# A minibinder on an FtsJ-domain methyltransferase

The surface this binder covers is a patch of helices and neighbouring loops, where exposed hydrophobic side chains lie among charged and polar ones. It belongs to a ribosomal RNA methyltransferase FtsJ domain-containing protein from the Microgenomates group. The binder has 64 residues and meets the patch with helices 1 and 3.

Target sequence: MRGKYVSRAGVKLEAALRHFGVEVEGRVVLDVGAATGGFTDCLLRQGAVRVHAVETGYGLLAWKLRQDPRVVVWERTNILYQVPIGEKVDLAVVDTSWTRLHLAVPAASRFVKAGGVILALIKPQYEVEKKKLKKGVLGEGRAREVAEEVRRRLMELGFRLTEVVESAIKGEGGNSEFWVRIDL

Starting binder: SKAEAAIALIDLVSSMTEEQVKEILAKLKGAVSGDPDKVKLVELMEEVAKNLFPDIEAWDKENN

Folding the sequences together gives this model.
């Protein structure tokens, strides 16, 4: 039951960092959609010197992460606003269920250095209208189609990004999830 | 670039009050036609507004 990270999201990010060859050691990172902190936890273990954990909710971040002096907590914070982070980061990792990625990625990019990287987790079930879901689940073939559509939308906005890569593990309800790497 | 335009639009909408956003959307929806790039920008503005101001979707239904 007790996993390596405070949530399974940490395992997803670890695999993505390895796949895309993204170096975290010594870096300042923005975690958009931090939730309980699986990404933040992974980033700290990978050697991040500071993590800005942004979350619209309140009180979700695991206590051990909230106490870590390398973690700056931004709760009740919507990334679409001008968040007073006070610095540009080297890397952003984005996992937002409520904010579609064609909004979240441009918003996050405002805080990333030129030449920096964004890793975005595409959750196809949150990119479609709810009526297209069966009990909160999107079929695997349709999930990949939606992920490709999200990628195309980001390209149309002018971002340079990789092909979609299926995440190492499934999301809630067995939904397929996908990663893209965006180079700024 | 297009990315810079999207970022500028997010910054603009996030700096406005809900009433200002409603006024601008009402004017723009009536004004844009035949130009797919402008239509896409207004649609993006609407999406940002709905995210920032949860009741704006209800207002939109009542006024359209």
């Amino acid at each position: 039951m007790r996993g390596k990270y405070v949530s399974r999201a940490g395992v997803k990010l670890e695999a993505a960092l390895r796949h895309f060859g993204v170096e975290v050691e010594g870096r300042v990172v923005l975690d958009v959609g931090a939730a309980t902190g699986g990404f933040t936890d992974c980033l700290l273990r990978q050697g991040a010197v500071r993590v800005h954990a942004v979350e619209t909710g309140y009180g979700l971040l695991a206590w051990k992460l909230r106490q870590d002096p390398r973690v700056v907590v931004w709760e009740r914070t919507n990334i679409l606003y001008q968040v007073p982070i006070g610095e540009k980061v080297d890397l952003a990792v984005v996992d937002t269920s409520w904010t579609r990625l064609h909004l979240a990625v441009p918003a996050a990019s405002r805080f990333v250095k030129a030449g920096g990287v964004i890793l975005a987790l595409i959750k196809p079930q949150y990119e479609v209208e709810k009526k297209k879901l069966k009990k909160g689940v999107l079929g695997e073939g349709r999930a990949r189609e939606v992920a490709e559509e999200v990628r195309r939308r980001l390209m149309e906005l002018g971002f340079r990004l990789t092909e979609v890569v299926e995440s190492a593990i499934k999301g809630e309800g067995g939904n397929s999830e996908f990663w893209v790497r965006i180079d700024l | 670039s297009k990315a810079e335009a999207a970022i500028a639009l997010i910054d603009l909408v996030s700096s406005m009050t809900e009433e200002q956003v409603k006024e601008i959307l009402a004017k723009l929806k009536g004004a844009v036609s035949g130009d797919p790039d402008k239509v896409k920008l207004v649609e993006l503005m609407e999406e940002v507004a709905k995210n920032l101001f949860p009741d704006i979707e209800a207002w939109d239904k009542e006024n359209n």

All structures and all changes in binding described here are computed predictions, with no measurement to confirm them. Each step mutates the parent, meaning the best design so far, and mutations always refer to the binder.

## Helix 1 and the loop around target Y81

Step 1 makes I10V+S14N on helix 1. In the starting binder, I10 rests against target L80, P106 and A107, and S14 against target Y81. The variant is predicted to bind more strongly than its parent. V10 keeps target P106 and A107 and trades L80 for R110, while N14 hydrogen-bonds to the backbone of target L80 and Q82. The longer amide plausibly secures this loop, though neither mutation is tested alone. Both are carried forward.

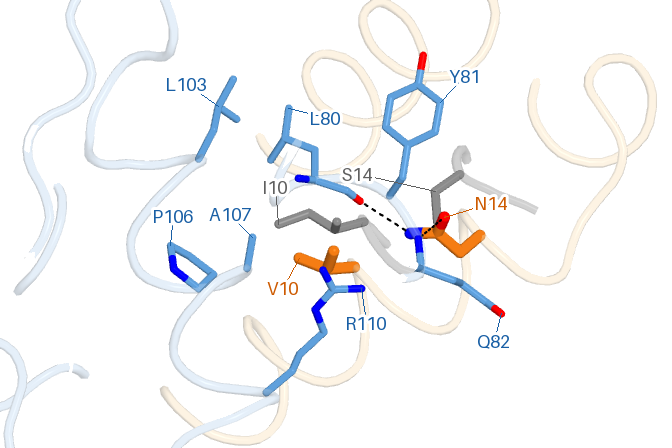
I10V+S14N near target L80, Y81, Q82 and P106, with old side chains gray, new ones orange and target residues blue. These views use one predicted model apiece and draw its polar contacts as dashes; only those that persist from model to model count as bonds in the text.

Step 2 is I7V+L52H. Binder I7 lies against target S109, R110 and F159, and L52, on helix 3, against target L80 and Y81. The predicted outcome is a loss of binding, so the parent stands. V7 keeps its partners and adds target P106, and H52 gains a hydrogen bond to the backbone of target L80. These contacts do not explain the loss, although partly burying a polar histidine may carry a cost.

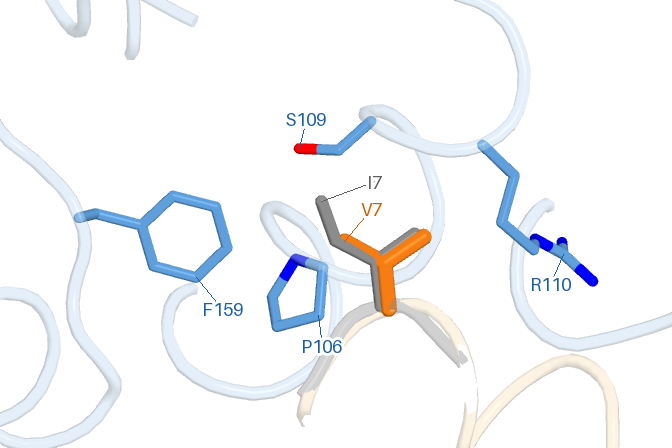
I7V beside target P106, S109, R110 and F159.

## The N-terminus and the middle of helix 3

Step 3 tries K2R+E47S. Binder K2 hydrogen-bonds to the backbone of target E156 and lies along L157 and G158. Binder E47 forms a salt bridge with target R153, hydrogen-bonds to H102 and touches L103. With these mutations in place, the binder is expected to hold the target more loosely, and they are dropped. R2 only grazes target L157 and G158, and S47 retains just target L103. Either set of lost polar contacts could be responsible.

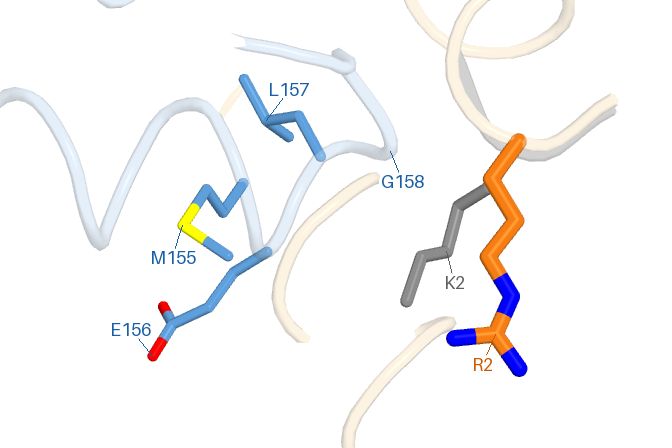
K2R next to target E156, L157 and G158.

Step 4 combines A6V+E47S. On helix 1, A6 sits against target L157, while E47 engages target H102, L103 and R153. The model indicates severely impaired binding, and the parent is kept. The variant cannot be placed reliably on the target, so its contacts are unknown. The E47S shared with step 3 suggests that the carboxylate matters, but a branched valine at position 6 may add its own penalty.

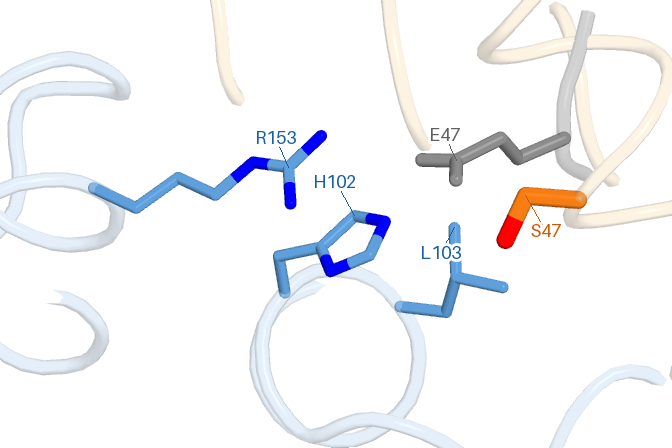
E47S with target H102, L103 and R153.

Step 5 is S15E+N51E. S15, on helix 1, has no stable partner, and N51, on helix 3, touches target L80 and makes a backbone hydrogen bond with target Y81. Introduced into the binder, the pair leaves predicted affinity about the same and is not retained. E15 merely brushes target Q82, and E51 still leans on target L80. Neither new charge finds a salt bridge in this pose, which may be why little changes.

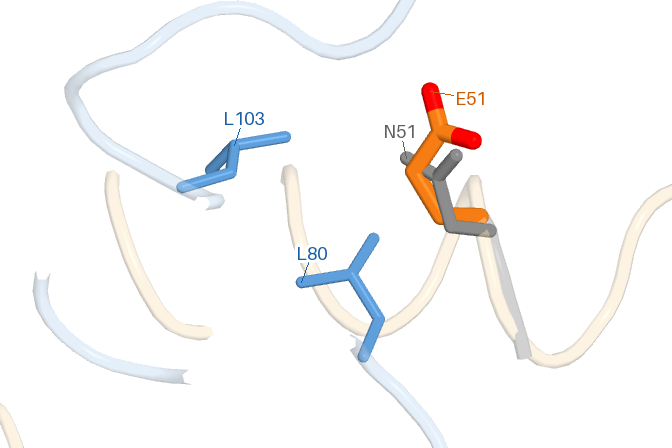
N51E near target L80 and L103.

Step 6 changes neighbours on helix 3 with E47R+V48M. E47 is paired with target R153, and V48 only just reaches target L103. This combination tends to worsen modelled binding and is set aside. M48 fills in against target L80 and L103, and R47 keeps the hydrogen bond to target H102, but its positive charge now lies close to target R100 and R153. Repulsion probably outweighs any benefit from the added packing.

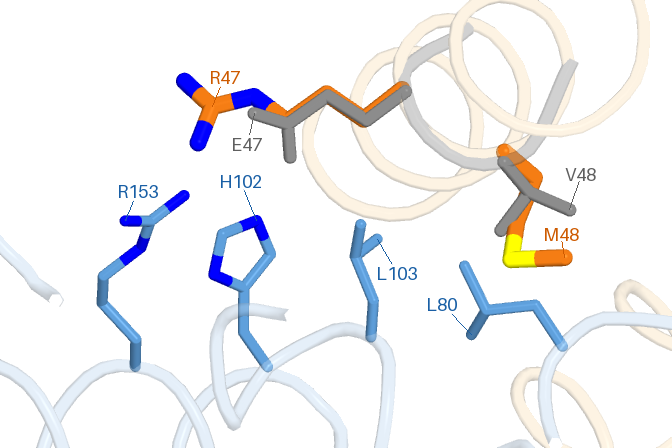
E47R+V48M among target L80, H102, L103 and R153.

## Polar edges and the hydrophobic centre

Step 7 makes N14F+D37K. Binder N14 hydrogen-bonds to the backbone of target L80 and Q82, while D37, on helix 3, skims target E156. The variant is expected to bind far more weakly than the parent, which stays. No dependable pose emerges. A phenyl ring cannot replace the amide's hydrogen bonds, which is a plausible cause, although the charge reversal at position 37 cannot be excluded.

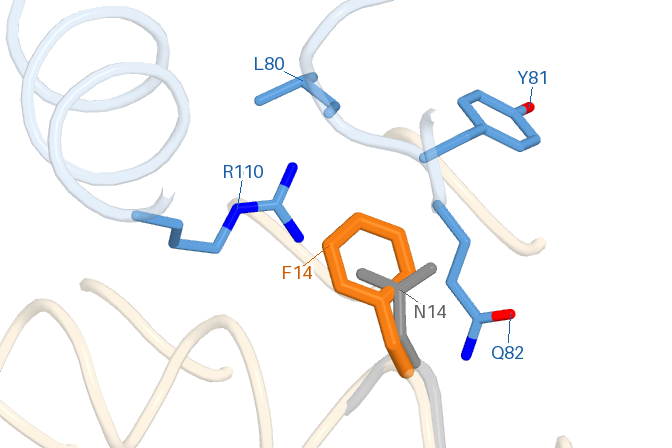
N14F beside target L80, Y81, Q82 and R110.

Step 8 is K2M+D11Y, both on helix 1. K2 holds the backbone of target E156, and D11 forms a salt bridge with target R110. The computed outcome is a large loss of binding, and the pair is discarded. The binder's position is too uncertain to read contacts from it. Both mutations remove a charged group that has a polar partner, so either may contribute.

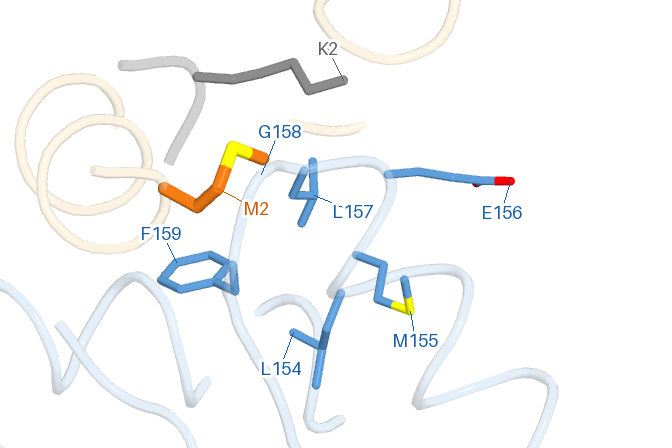
K2M, with the variant laid onto the parent's pose, near target E156, L157 and G158.

Step 9 tries K2E+E47L, at the lysine bonded to the backbone of target E156 and the glutamate paired with target R153. Once mutated, the binder is predicted to bind much more loosely, so the parent remains. There is no trustworthy pose to inspect. On chemical grounds, glutamate cannot donate lysine's hydrogen bond and leucine cannot form a salt bridge, so both interactions are probably lost.

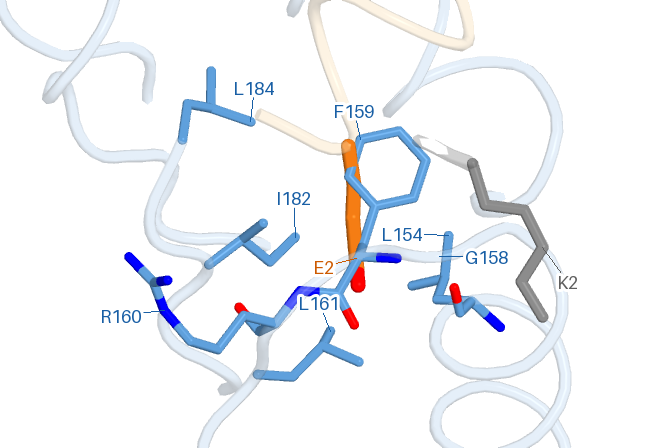
K2E, with the variant overlaid on the parent's pose, near target G158, F159 and R160.

Step 10 introduces K2Y+V10N. Binder K2 runs along target E156 to G158, and V10 nestles against target P106, A107 and R110. The model reports greatly impaired binding, with no settled placement, and neither mutation is kept. Asparagine at position 10 would put a polar amide on a largely nonpolar spot, a likely cost that cannot be separated from the loss of the lysine.

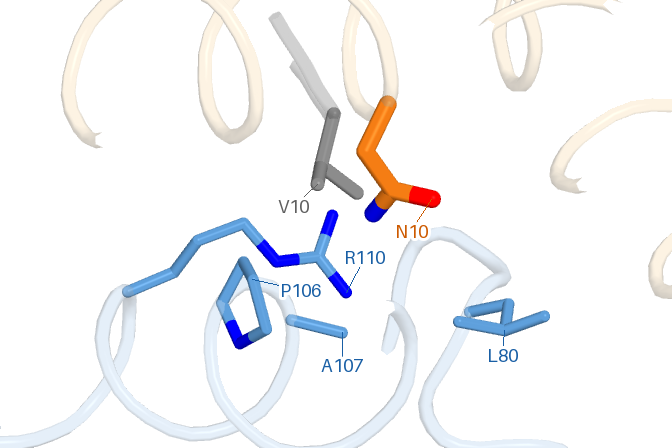
V10N with target L80, P106, A107 and R110.

Step 11 is D11H+L52F. Binder D11 pairs with target R110, and L52 contacts target L80 and Y81. Together the mutations give a predicted affinity that is badly compromised, and the parent is unchanged. H11 still touches target R110 but without the salt bridge, and F52 keeps the leucine's partners. Binder K2 also loses its hydrogen bond to target E156. The missing charge pair is a reasonable suspect, consistent with step 8, though the bulk of F52 may matter too.

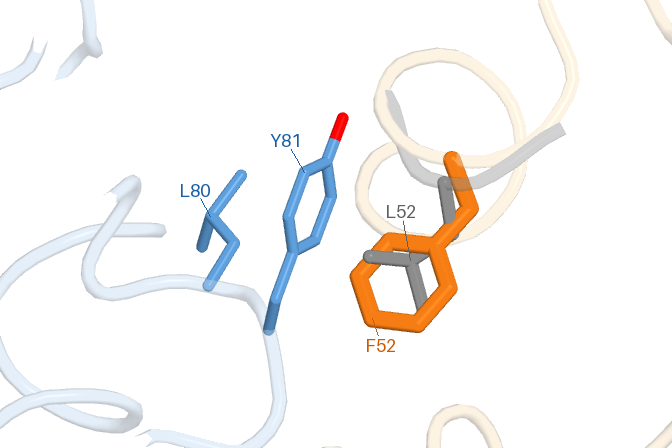
L52F against target L80 and Y81.

## Helix 3 from target R100 to L157

Step 12 makes N51E+P54E on helix 3. N51 contacts target L80 and Y81, while P54 has no lasting contact. This variant is predicted to show stronger binding, and it becomes the parent. The pose shifts: E51 now forms salt bridges with target R100 and R153 and hydrogen-bonds to H102, whereas E54 only grazes target R100. Binder L52 gains target L103, and binder K40 gives up a salt bridge to target E156.

N51E brings no predicted gain alongside S15E in step 5, so its context appears to matter. One reading is that removing a proline, which lacks the backbone NH used in helical hydrogen bonding, lets helix 3 settle with E51 facing the arginines.

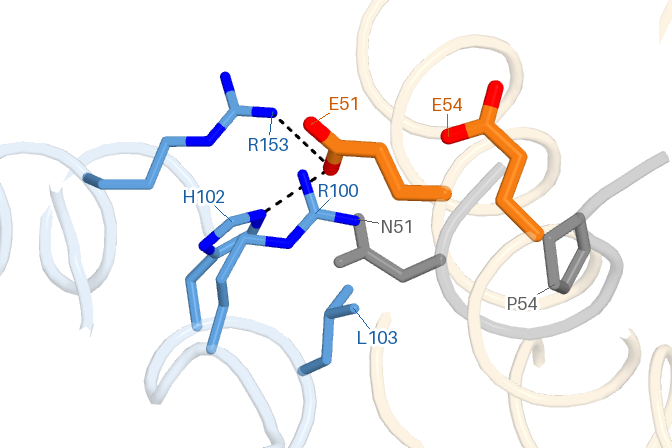
N51E+P54E, with the old binder laid onto the new pose, near target R100, H102, L103 and R153.

Step 13 tries I7S+D55Y. In the new parent, I7 touches target P106, S109, R110 and F159, and D55 forms a salt bridge with target R100 while resting on L103. The predicted outcome is a steep loss of binding, and the pair is dropped. S7 hardly reaches the target, Y55 turns to target L80 and W98, and binder A3 loses its backbone hydrogen bond to target L157. Poorer packing and the broken salt bridge probably both count.

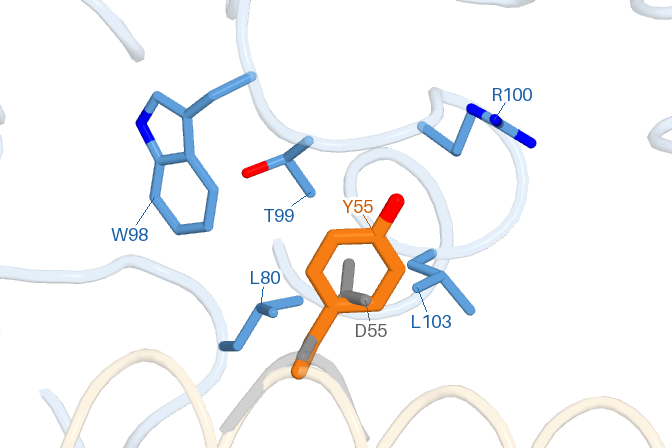
D55Y among target L80, W98, R100 and L103.

Step 14 is L44M+I56V, both on helix 3. L44 lies against target E156 and L157, and I56 against target L80 and Y81. With these swaps made, the binder is expected to bind more loosely, so the parent is retained. Both new side chains keep the same partners, and the contacts offer no explanation.

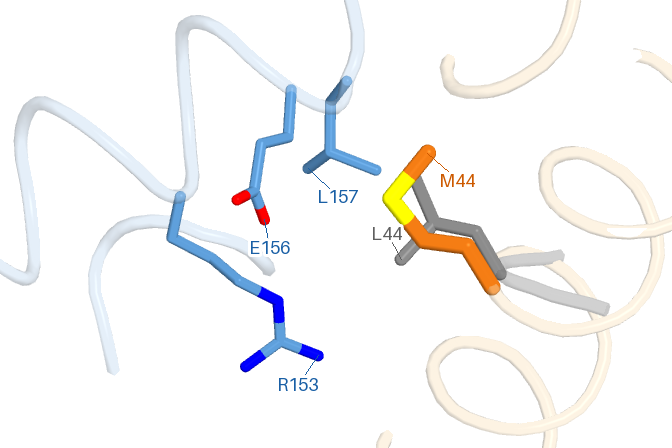
L44M beside target R153, E156 and L157.

## The face of helix 1 and the rim at target Y81

Step 15 combines A3I+I7H. Binder A3 makes a backbone-to-backbone hydrogen bond with target L157 and sits against G158 and F159, while I7 covers target P106, S109, R110 and F159. Modelling points to heavily impaired binding, and the mutations are not kept. I3 loses the backbone bond, and H7 hydrogen-bonds to target S109 but leaves P106 and F159. A larger residue at position 3 may hold the backbones apart, and histidine may suit this patch less well than isoleucine.

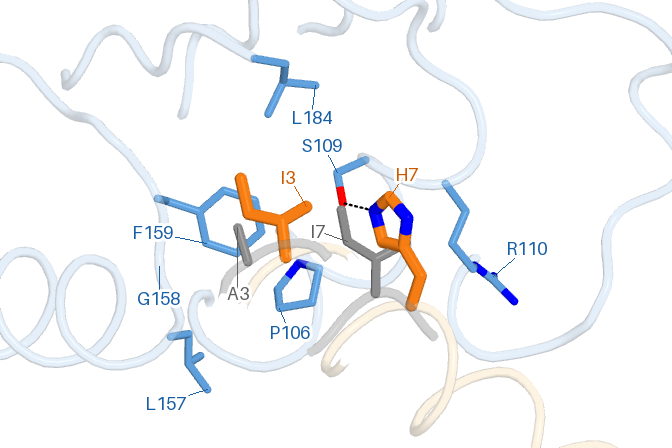
A3I+I7H near target P106, S109, L157 and F159.

Step 16 is N14Y+D60F. N14 bonds to the backbone of target L80 and Q82, and D60, late in helix 3, hydrogen-bonds to target Y81. Placed in the binder, the pair sharply reduces computed affinity and is rejected. Y14 hydrogen-bonds to target Q82 but gives up the backbone bonds, and F60 touches target Y81 without a hydrogen bond. Aromatic bulk seems a poor substitute for these polar contacts.

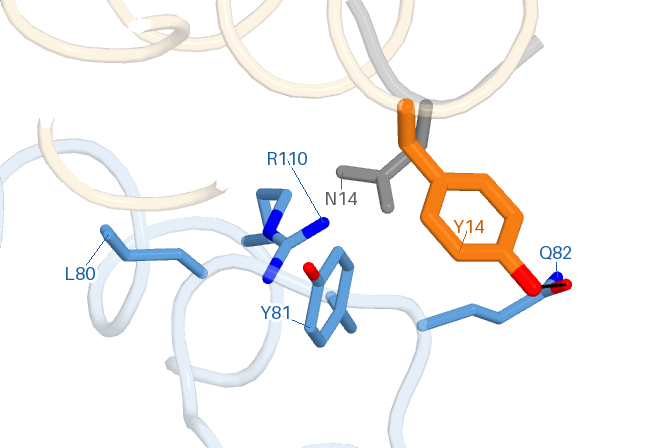
N14Y with target L80, Y81, Q82 and R110.

Step 17 makes A6F+I56M. Binder A6 touches target P106 and L157, and I56 touches target L80 and Y81. This pair tends to improve predicted binding and is carried forward. F6 lies on target L157, while M56 keeps the isoleucine's partners and adds a backbone hydrogen bond with target Y81. The ring may cover more of the target leucine, and flexible methionine may fit the loop better, but the credit cannot be divided.

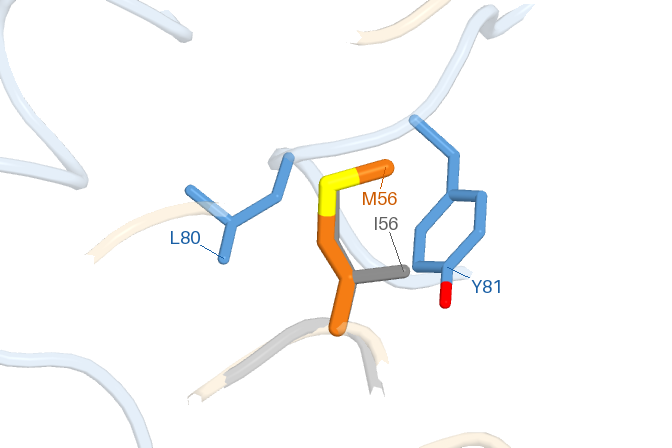
I56M against target L80 and Y81.

Step 18 tries K2Y+V10L. K2 bonds to the backbone of target E156 and lies along L157 and G158, and V10 contacts target P106, A107 and R110. The variant is predicted to bind far more weakly, and the parent stands. Y2 keeps only target L157. L10 retains the valine's partners, but binder I7 slips off target S109 and F159. Losing the lysine's hydrogen bond is a likely factor, and the larger leucine may also displace helix 1.

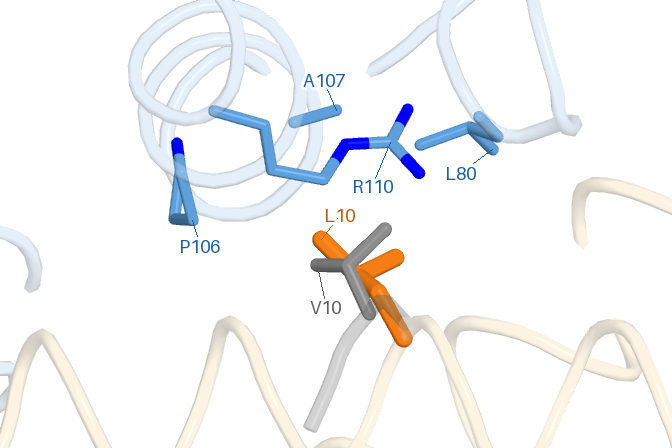
V10L beside target L80, P106, A107 and R110.

## The whole interface

The best design comes from step 17 and carries A6F+I10V+S14N+N51E+P54E+I56M. It is predicted to bind far better than the starting binder, and its interface is modelled with confidence.

Final binder: SKAEAFIALVDLVNSMTEEQVKEILAKLKGAVSGDPDKVKLVELMEEVAKELFEDMEAWDKENN

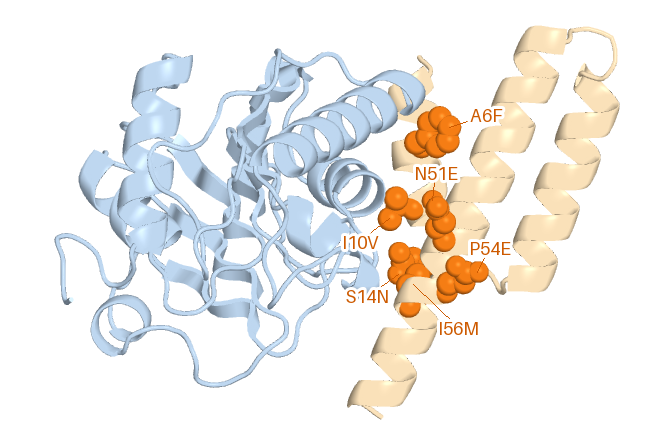
The final complex, with the target pale blue, the binder pale orange and side chains that differ from the start as orange spheres.

Because the mutations come in pairs, preferences at single positions are inferences. On helix 1, the predictions favor a small A3 that lets the backbone approach target L157, followed by hydrophobic F6, I7 and V10 over target L157, F159, P106 and A107. Polar residues frame this strip: K2 for the backbone of target E156, D11 for target R110, and N14 for the backbone of target L80 and Q82.

On helix 3, they favor acidic E47, E51 and D55 facing target R100 and R153, with glutamate in place of proline at position 54. Nonpolar L44, L52 and M56 cover target L157, L103 and L80 respectively, while binder W59 packs against target Y81 and D60 hydrogen-bonds to it.

The predictions disfavor replacing K2, even with arginine, removing the acid at 11, 47 or 55, and pointing a positive charge at the target's arginines. Variants with polar residues at 7 or 10, or aromatic ones at 14 or 52, also fare worse. Even conservative hydrophobic swaps can lower predicted binding while keeping the same neighbours, so side-chain shape appears to matter along with chemistry.